Biochemist: A tyrosine on a loop marks this site on the target, a nucleotidyl transferase of the AbiEii/AbiGii toxin family from a Deltaproteobacteria bacterium.

The target sequence is MKQTLQVINQLEKEGIIKTYAMGGATALLFYTEPALTFDIDIFIFLPESQQKNSLINLSPLYQALEKKGYSSKKEHILIEGIAVQFIPAYNALVTEAVQKATKKNYEVLEIKVLSLEYLLAIMLDTNRPKDRERINYLIKETNYSSEVLRDILKDHSLIKKWENNFGKI

The starting design, an 80-residue minibinder, is SILEKLKELLKIAKESEGDEYFEPYKKFFEEVADSGEIGDFEELIKNYAYNTLRPLERMNEKDRKKKVKKILEELIKEIQ

Here is the predicted structure of the unmutated complex.
């Protein structure tokens, strides 16, 4: 994992990505007992030059990774033995989550990680069966702030969706 | 032709009320990538359609449909 995160920090240092935050199941490492996971989700901002024609162009990122020896496959890019998914900030919620990401240490590395409340909100927004399962686990196993979460859900019109799935907040 | 297929996929996306448009969308771009015979539009389709399939799966249903329509419209415009 350390080597993979070093590559991601280097992509930011080189300006290939503007900024990032770790999300998904691997981000739970920083908030609760880690489950075994083989994938890393990296939420990113791309340079403005890659957003031409109202489309998000991931090719410069993938080309830079290929030059570093990392090939893209159908579902992921293998970086130092770990599958990585790069997820551009595609709406206001994810944009806000990345902007407000917290700094965490993984061994000697400083990395940026989505806050627990934003992880919950993004999982709810996506709403896959495994996202709902993770929300149920995190509600029981973490000390998330219901007040912070409620404000995020309210600001992004997600209160009703939460209540339909997990009860009153 | 690729152009006719793109127009067909766009029609499906516009007429679908749910997410039934997305499976044919994925299947087409996966088949195009696997075949290796895209011709003059290979990099365009790879850059804007194939490489976005994973991010699209992570979006909620509403945002995904909006983005799929936009991708198809821009590809049709560029290929014409």
């Amino acid at each position: 994992m350390k080597q993979t995160l070093q590559v991601i920090n280097q992509l930011e240092k080189e300006g290939i990505i503007k900024t990032y935050a770790m999300g998904g199941a691997t981000a739970l490492l920083f908030y609760t007992e880690p489950a075994l996971t083989f994938d890393i989700d990296i939420f990113i901002f791309l340079p403005e030059s890659q957003q031409k024609n109202s489309l998000i162009n991931l090719s410069p990122l993938y080309q830079a990774l290929e030059k570093k020896g990392y090939s893209s496959k159908k579902e992921h890019i293998l970086i130092e033995g770990i599958a990585v998914q790069f997820i551009p900030a595609y709406n206001a919620l994810v944009t806000e989550a990345v902007q407000k990401a917290t700094k965490k240490n993984y061994e000697v590395l400083e990395i940026k990680v989505l806050s627990l409340e934003y992880l919950l909100a993004i999982m709810l927004d996506t709403n896959r069966p495994k996202d709902r399962e993770r929300i149920n686990y995190l509600i029981k196993e973490t000390n998330y702030s219901s007040e912070v979460l409620r404000d995020i859900l309210k600001d992004h019109s997600l209160i009703k969706k939460w209540e339909n799935n997990f009860g009153k907040i | 032709s690729i152009l006719e297929k793109l127009k067909e996929l766009l029609k499906i996306a516009k007429e679908s009320e749910g997410d039934e448009y997305f499976e044919p969308y994925k299947k087409f771009f996966e088949e195009v990538a696997d075949s290796g015979e895209i011709g003059d539009f290979e990099e365009l389709i790879k850059n804007y359609a194939y490489n976005t399939l994973r991010p699209l799966e992570r979006m909620n249903e509403k945002d995904r449909k909006k983005k799929v329509k936009k991708i198809l419209e821009e590809l049709i415009k560029e290929i014409q």

How does the binder meet it?

Structural biologist: That tyrosine is the target's Tyr90, and the binder approaches mainly through its third and fourth helices and the loop between them. All structures and binding effects here are computed, not measured, and may be mistaken. Each step is compared with the parent, the best design so far.

Biochemist: The first substitution is Asn60His. What does the asparagine touch?

Structural biologist: It sits in the binder's loop, hydrogen-bonding to and resting against the target's Asp125. Histidine is predicted to impair binding severely. No reliable pose emerges, but the ring may be too bulky for that close polar contact.

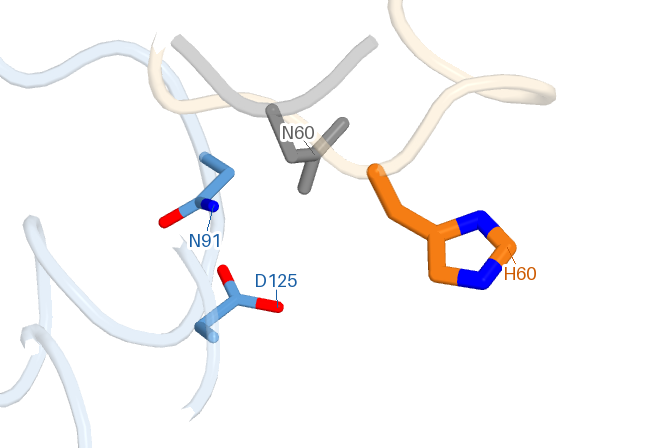
Asn60His near the target's Asn91 and Asp125, with the old side chain gray, the new one orange and target residues blue. Throughout, dashed lines are the polar contacts of just the one model drawn; the text counts only contacts that most of the models share.

Biochemist: And Asn60Arg, replacing that same partner of the target's Asp125?

Structural biologist: It too is predicted to impair binding greatly, and the binder cannot be placed with confidence. Arginine could pair with aspartate, so fit probably matters more here than opposite charge.

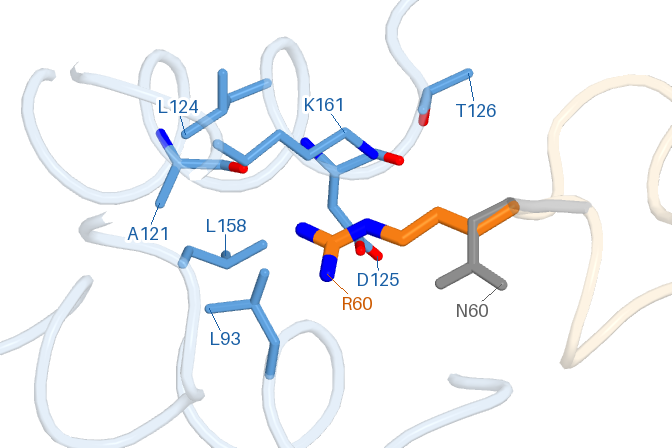
Asn60Arg laid onto the parent's pose, near the target's Leu124, Asp125 and Thr126.

Biochemist: What about Arg54Lys, in the third helix?

Structural biologist: The arginine lies against the target's Glu75. Predicted binding is about the same, so the parent stays. Lysine leans on the target's Gln85 instead, and the binder's Asp63 loses its hydrogen bond to the target's Asn91. Either long, positive side chain seems acceptable.

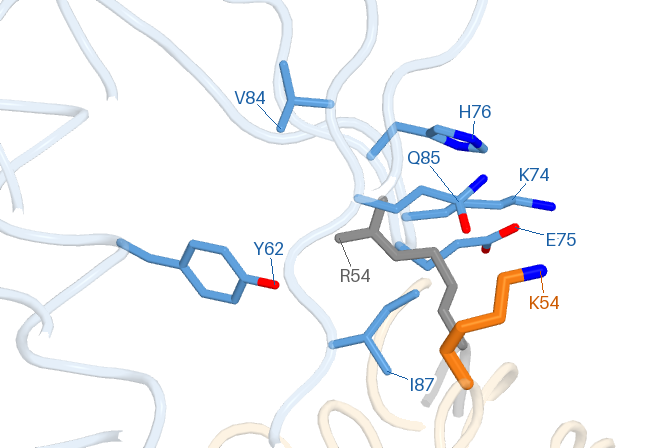
Arg54Lys with the target's Glu75, Gln85 and Ile87.

Biochemist: How does Asn51Asp/Asn60Leu/Ile71Met/Glu74Leu fare?

Structural biologist: The binder's Asn51 touches the target's Tyr62, Asn60 bonds to its Asp125, and Ile71 and Glu74 contact its Leu55. The set is predicted to impair binding sharply and gives no dependable pose. Losing Asn60 is a plausible cause, though the substitutions cannot be separated.

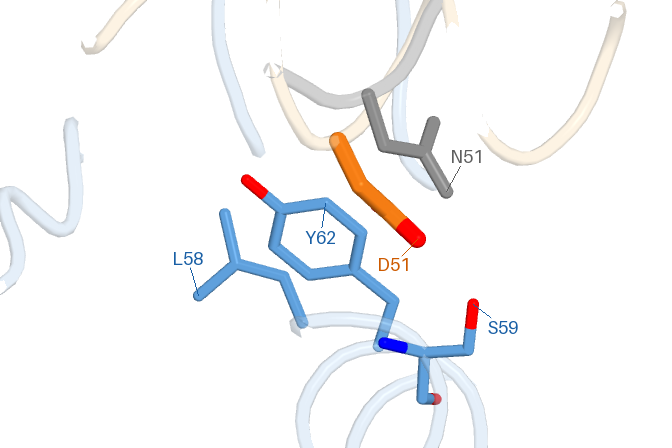
Asn51Asp laid onto the parent's pose, beside the target's Leu58, Ser59 and Tyr62.

Biochemist: Next comes Tyr50Glu/Thr52Gln/Arg58Tyr/Met59Trp.

Structural biologist: The binder's Tyr50 rests on the target's Lys74, Thr52 grazes its Ile56, and Met59 lies on its Tyr90. The binder's Arg58 forms a salt bridge with the target's Asp41, hydrogen-bonds to Gln85 and contacts Ile87, while its backbone bonds to Tyr90 and Thr126. Together the substitutions are predicted to impair binding. Without a trustworthy pose, none can be singled out.

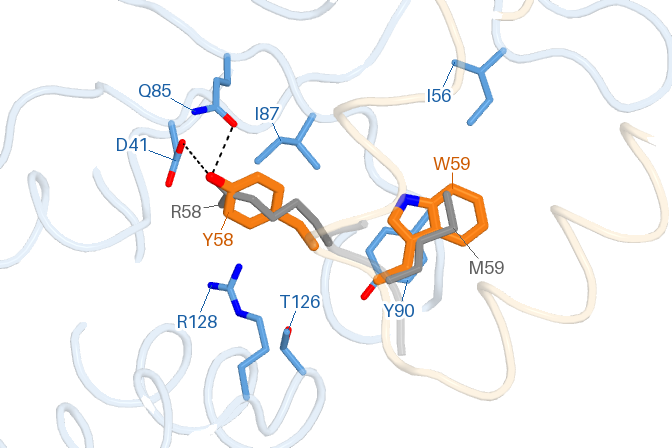
Arg58Tyr and Met59Trp near the target's Asp41, Ile87, Tyr90 and Thr126.

Biochemist: And Tyr50Glu alone, removing the ring from the target's Lys74?

Structural biologist: That is predicted to leave binding essentially unchanged, and it is not kept. Glutamate only brushes the target's Glu75, and the salt bridge from the binder's Asp34 to the target's Lys74 disappears. Those lysine contacts look dispensable, so this substitution alone does not explain the previous step.

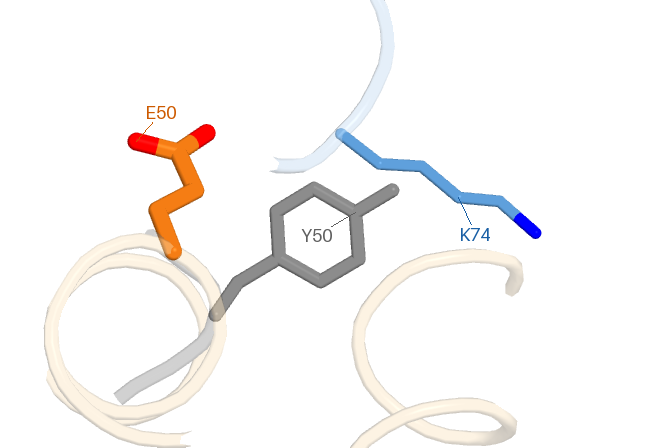
Tyr50Glu beside the target's Lys74.

Biochemist: What does Asp63Phe do in the fourth helix?

Structural biologist: The aspartate hydrogen-bonds to the target's Asn91, close to the like-charged Asp125. Phenylalanine is predicted to impair binding heavily, leaving the pose uncertain. That bond vanishes without apparent cost in Arg54Lys, so a bulky nonpolar ring among polar neighbors is the likelier problem.

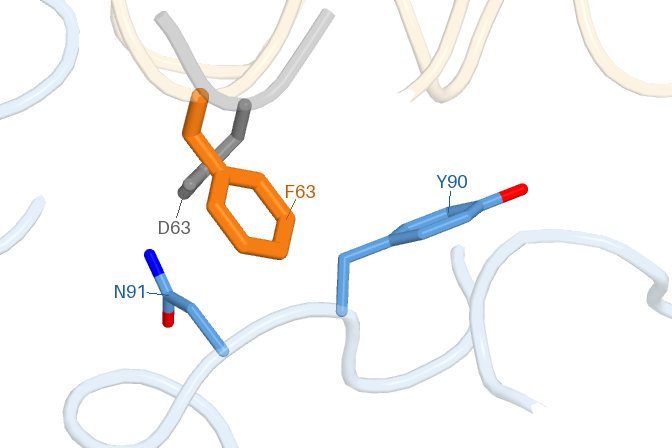
Asp63Phe with the target's Tyr90 and Asn91.

Biochemist: Consider Tyr48Ser/Pro55Asp/Arg58Leu/Glu74Lys.

Structural biologist: The binder's Tyr48 contacts the target's Leu55 and Asn57, Pro55 its Pro88, and Glu74 its Leu55, while Arg58 pairs with its Asp41. This combination is predicted to impair binding, and no convincing pose results. Leucine cannot bond to the target's Asp41, and aspartate may suit its Pro88 poorly, but neither effect is isolated.

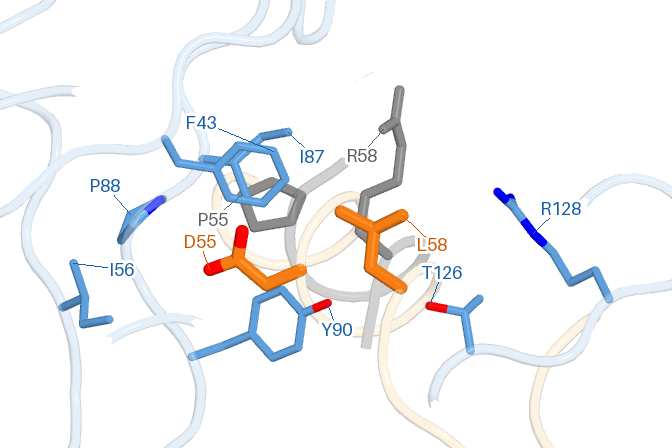
Arg58Leu and Pro55Asp near the target's Phe43, Ile87, Pro88 and Tyr90.

Biochemist: What about Tyr48Leu, where the ring lies on the target's Leu55 and Asn57?

Structural biologist: Little change in binding is predicted, and the parent stands. Leucine keeps the contact with the target's Leu55, and the binder's Asn51 gains a hydrogen bond to the target's Tyr62. A smaller hydrophobic side chain apparently suffices at position 48.

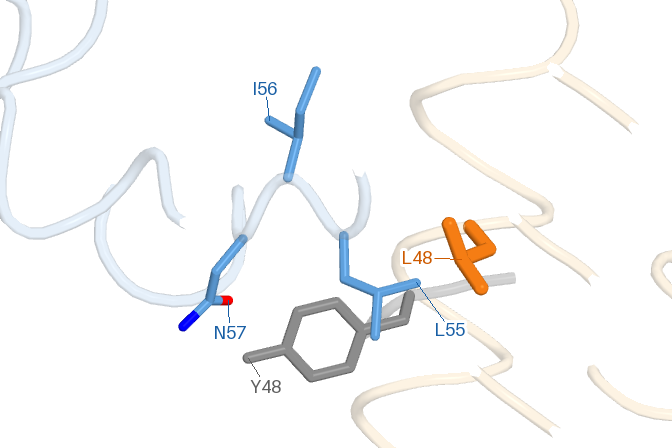
Tyr48Leu with the target's Leu55, Ile56 and Asn57.

Biochemist: And Tyr50Asn, again replacing the ring against the target's Lys74?

Structural biologist: Predicted binding holds level, so it is not adopted. The pose shifts, asparagine skims the target's Leu58 and Tyr62, and the binder's Asp34 again loses its salt bridge. As with glutamate, position 50 seems tolerant.

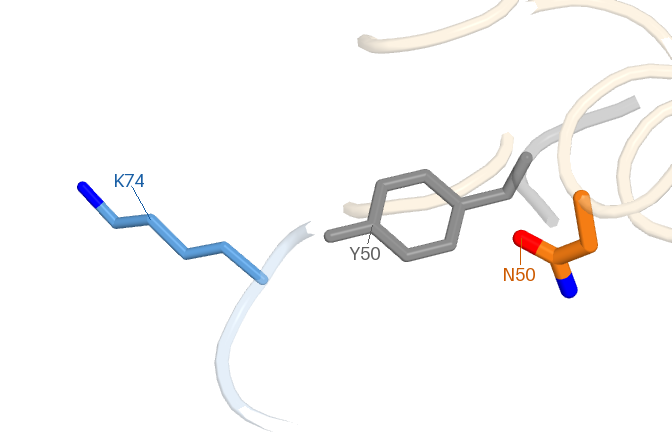
Tyr50Asn beside the target's Lys74.

Biochemist: Asn60Asp keeps the shape of the residue bonded to the target's Asp125. What happens?

Structural biologist: It is predicted to impair binding drastically, with no credible pose. Aspartate lacks the amide's hydrogen-bond donor and would set one negative charge against another. Taken with histidine and arginine, this suggests a need for a small, neutral donor.

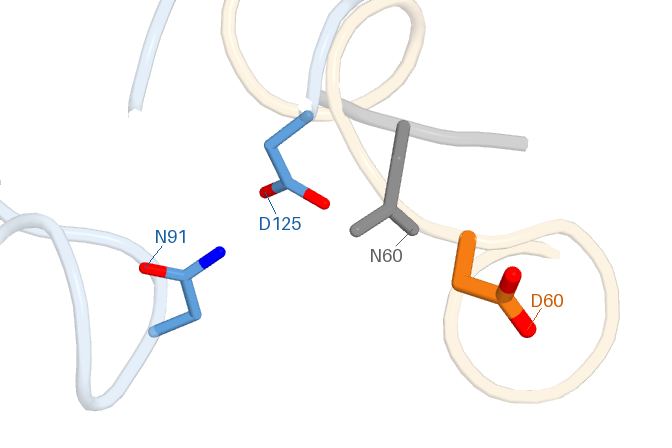
Asn60Asp near the target's Asn91 and Asp125.

Biochemist: How about Lys67Tyr, in the fourth helix?

Structural biologist: The lysine only skirts the target's Ser54 and Ile56. Tyrosine is predicted to improve binding greatly, and this design becomes the parent. The ring packs against the target's Ile56 and Tyr90 and hydrogen-bonds to the Tyr90 backbone. The binder's Thr52 also settles onto the target's Ile56, while Asp34 loses its salt bridge. The tyrosine probably fills underused hydrophobic space, with its hydroxyl finding a polar partner.

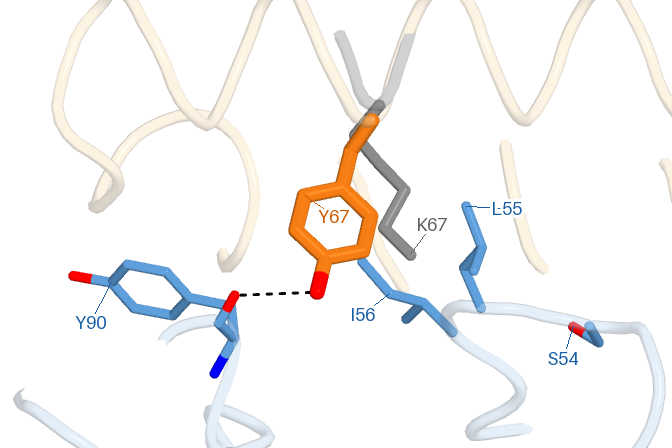
Lys67Tyr among the target's Ser54, Leu55, Ile56 and Tyr90.

Biochemist: What does Thr52Asn do, now that the threonine rests on the target's Ile56?

Structural biologist: It is predicted to make little difference to binding and is left behind. Asparagine hydrogen-bonds to the backbone of that isoleucine, apparently an even trade for the packing.

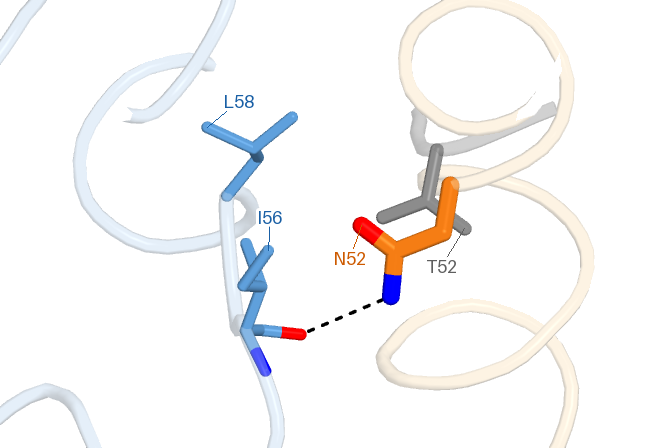
Thr52Asn with the target's Ile56 and Leu58.

Biochemist: And Asn47Asp, in the third helix?

Structural biologist: In this parent the asparagine lies against the target's Asn57. Binding is expected to stay much the same, so the parent is retained. Aspartate hydrogen-bonds to the target's Ser59, suggesting that either small polar residue fits.

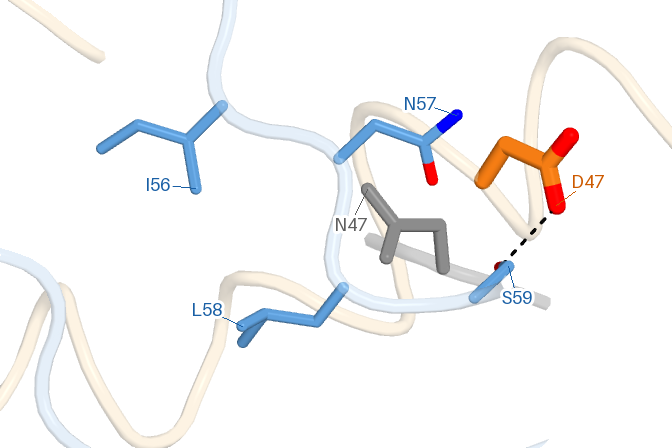
Asn47Asp near the target's Asn57, Leu58 and Ser59.

Biochemist: What if that neighbor of the target's Asn57 changes through Asn47Tyr?

Structural biologist: This step is predicted to impair binding substantially. Tyrosine hydrogen-bonds to the target's Asn57 and packs on its Ser59, but the binder's Thr52, Arg58 and Lys70 lose contact with the target's Ile56, Arg128 and Leu55, respectively. The larger ring may disturb how the binder seats.

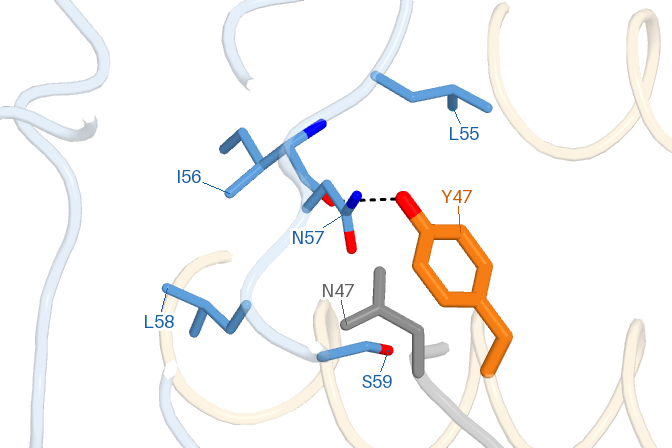
Asn47Tyr beside the target's Ile56, Asn57 and Ser59.

Biochemist: How does Asn51Tyr/Arg54Lys/Arg58Tyr/Asp63Glu come out?

Structural biologist: The binder's Asn51 bonds to the target's Ser59 and touches its Tyr62, and Arg54 pairs with its Glu75. The binder's Arg58 pairs with the target's Asp41 but lies against the like-charged Arg128, and Asp63 touches its Tyr90 and bonds to its Asn91. The set is predicted to improve binding and becomes the parent.

The binder's Tyr51 now packs on the target's Leu58 and Tyr62, Lys54 bonds to its Gln85 and touches its Ile87, and Glu63 keeps the bond to its Asn91. The binder's Tyr58 hydrogen-bonds to the target's Asp41 and packs against its Phe43, Ile87 and Tyr90. Added aromatic packing and relief of charge repulsion may help, but no substitution can take the credit alone. Arg58Tyr also belongs to an earlier, unfavorable set, so its context evidently matters.

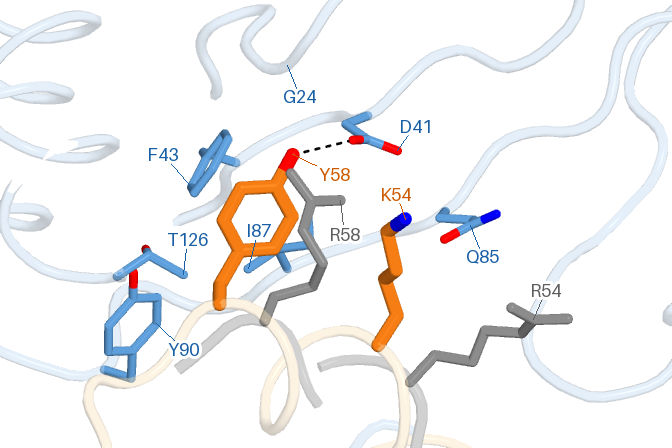
Arg58Tyr and Arg54Lys with the target's Asp41, Phe43, Gln85, Ile87 and Tyr90.

Biochemist: And Pro55Met, in the third helix?

Structural biologist: The proline contacts the target's Ile87 and Pro88. Methionine is predicted to improve binding and is carried forward. It keeps those contacts and reaches the target's Ile56 and Tyr90, while the binder's Tyr58 gains contact with the target's Ile122. A longer, flexible nonpolar chain probably fills this hydrophobic patch better, and removing proline may also steady the helix.

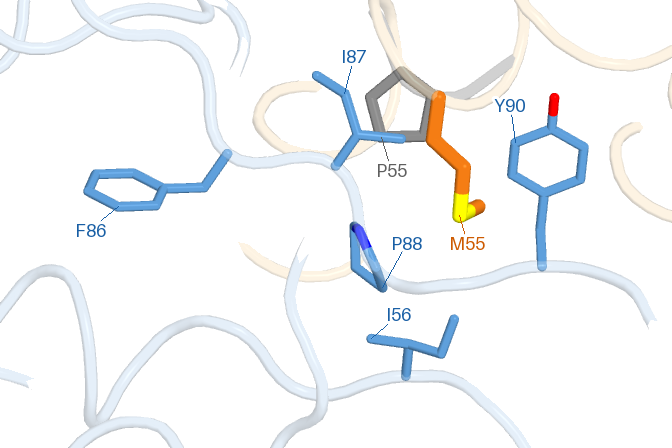
Pro55Met among the target's Ile56, Ile87, Pro88 and Tyr90.

Biochemist: Which design is best overall?

Structural biologist: That one, carrying Asn51Tyr/Arg54Lys/Pro55Met/Arg58Tyr/Asp63Glu/Lys67Tyr. Together they are predicted to improve binding greatly over the start, and the interface is modelled with confidence.

Its sequence is SILEKLKELLKIAKESEGDEYFEPYKKFFEEVADSGEIGDFEELIKNYAYYTLKMLEYMNEKERKKYVKKILEELIKEIQ

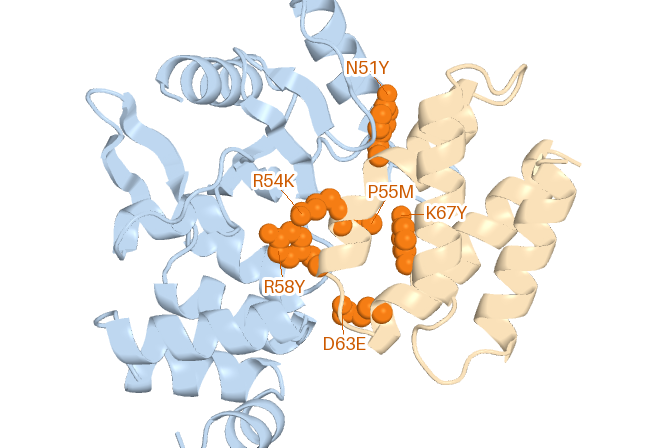
The final complex, with the target pale blue, the binder pale orange and side chains that differ from the start as orange spheres.

Biochemist: What does this target want from a binder?

Structural biologist: The predictions favor hydrophobic and aromatic side chains around the target's Ile56, Ile87 and Tyr90. The clearest evidence is for the binder's Met55 and Tyr67, the latter finally lying on the target's Leu55 and bonding to its Ile56 backbone. The binder's Tyr51 and Tyr58 extend the packing, with Tyr58 also bonding to the target's Asp41, though both are supported only as part of a set.

At the polar contacts, the predictions favor the binder's Asn60 against the target's Asp125, an acidic residue at binder position 63 by the target's Asn91, and a small polar residue at 47. Binder positions 48, 50, 52 and 54 tolerate the single substitutions tried. The things to avoid are replacing Asn60, even with a similarly shaped or positive residue, and putting bulky rings at 47 or 63.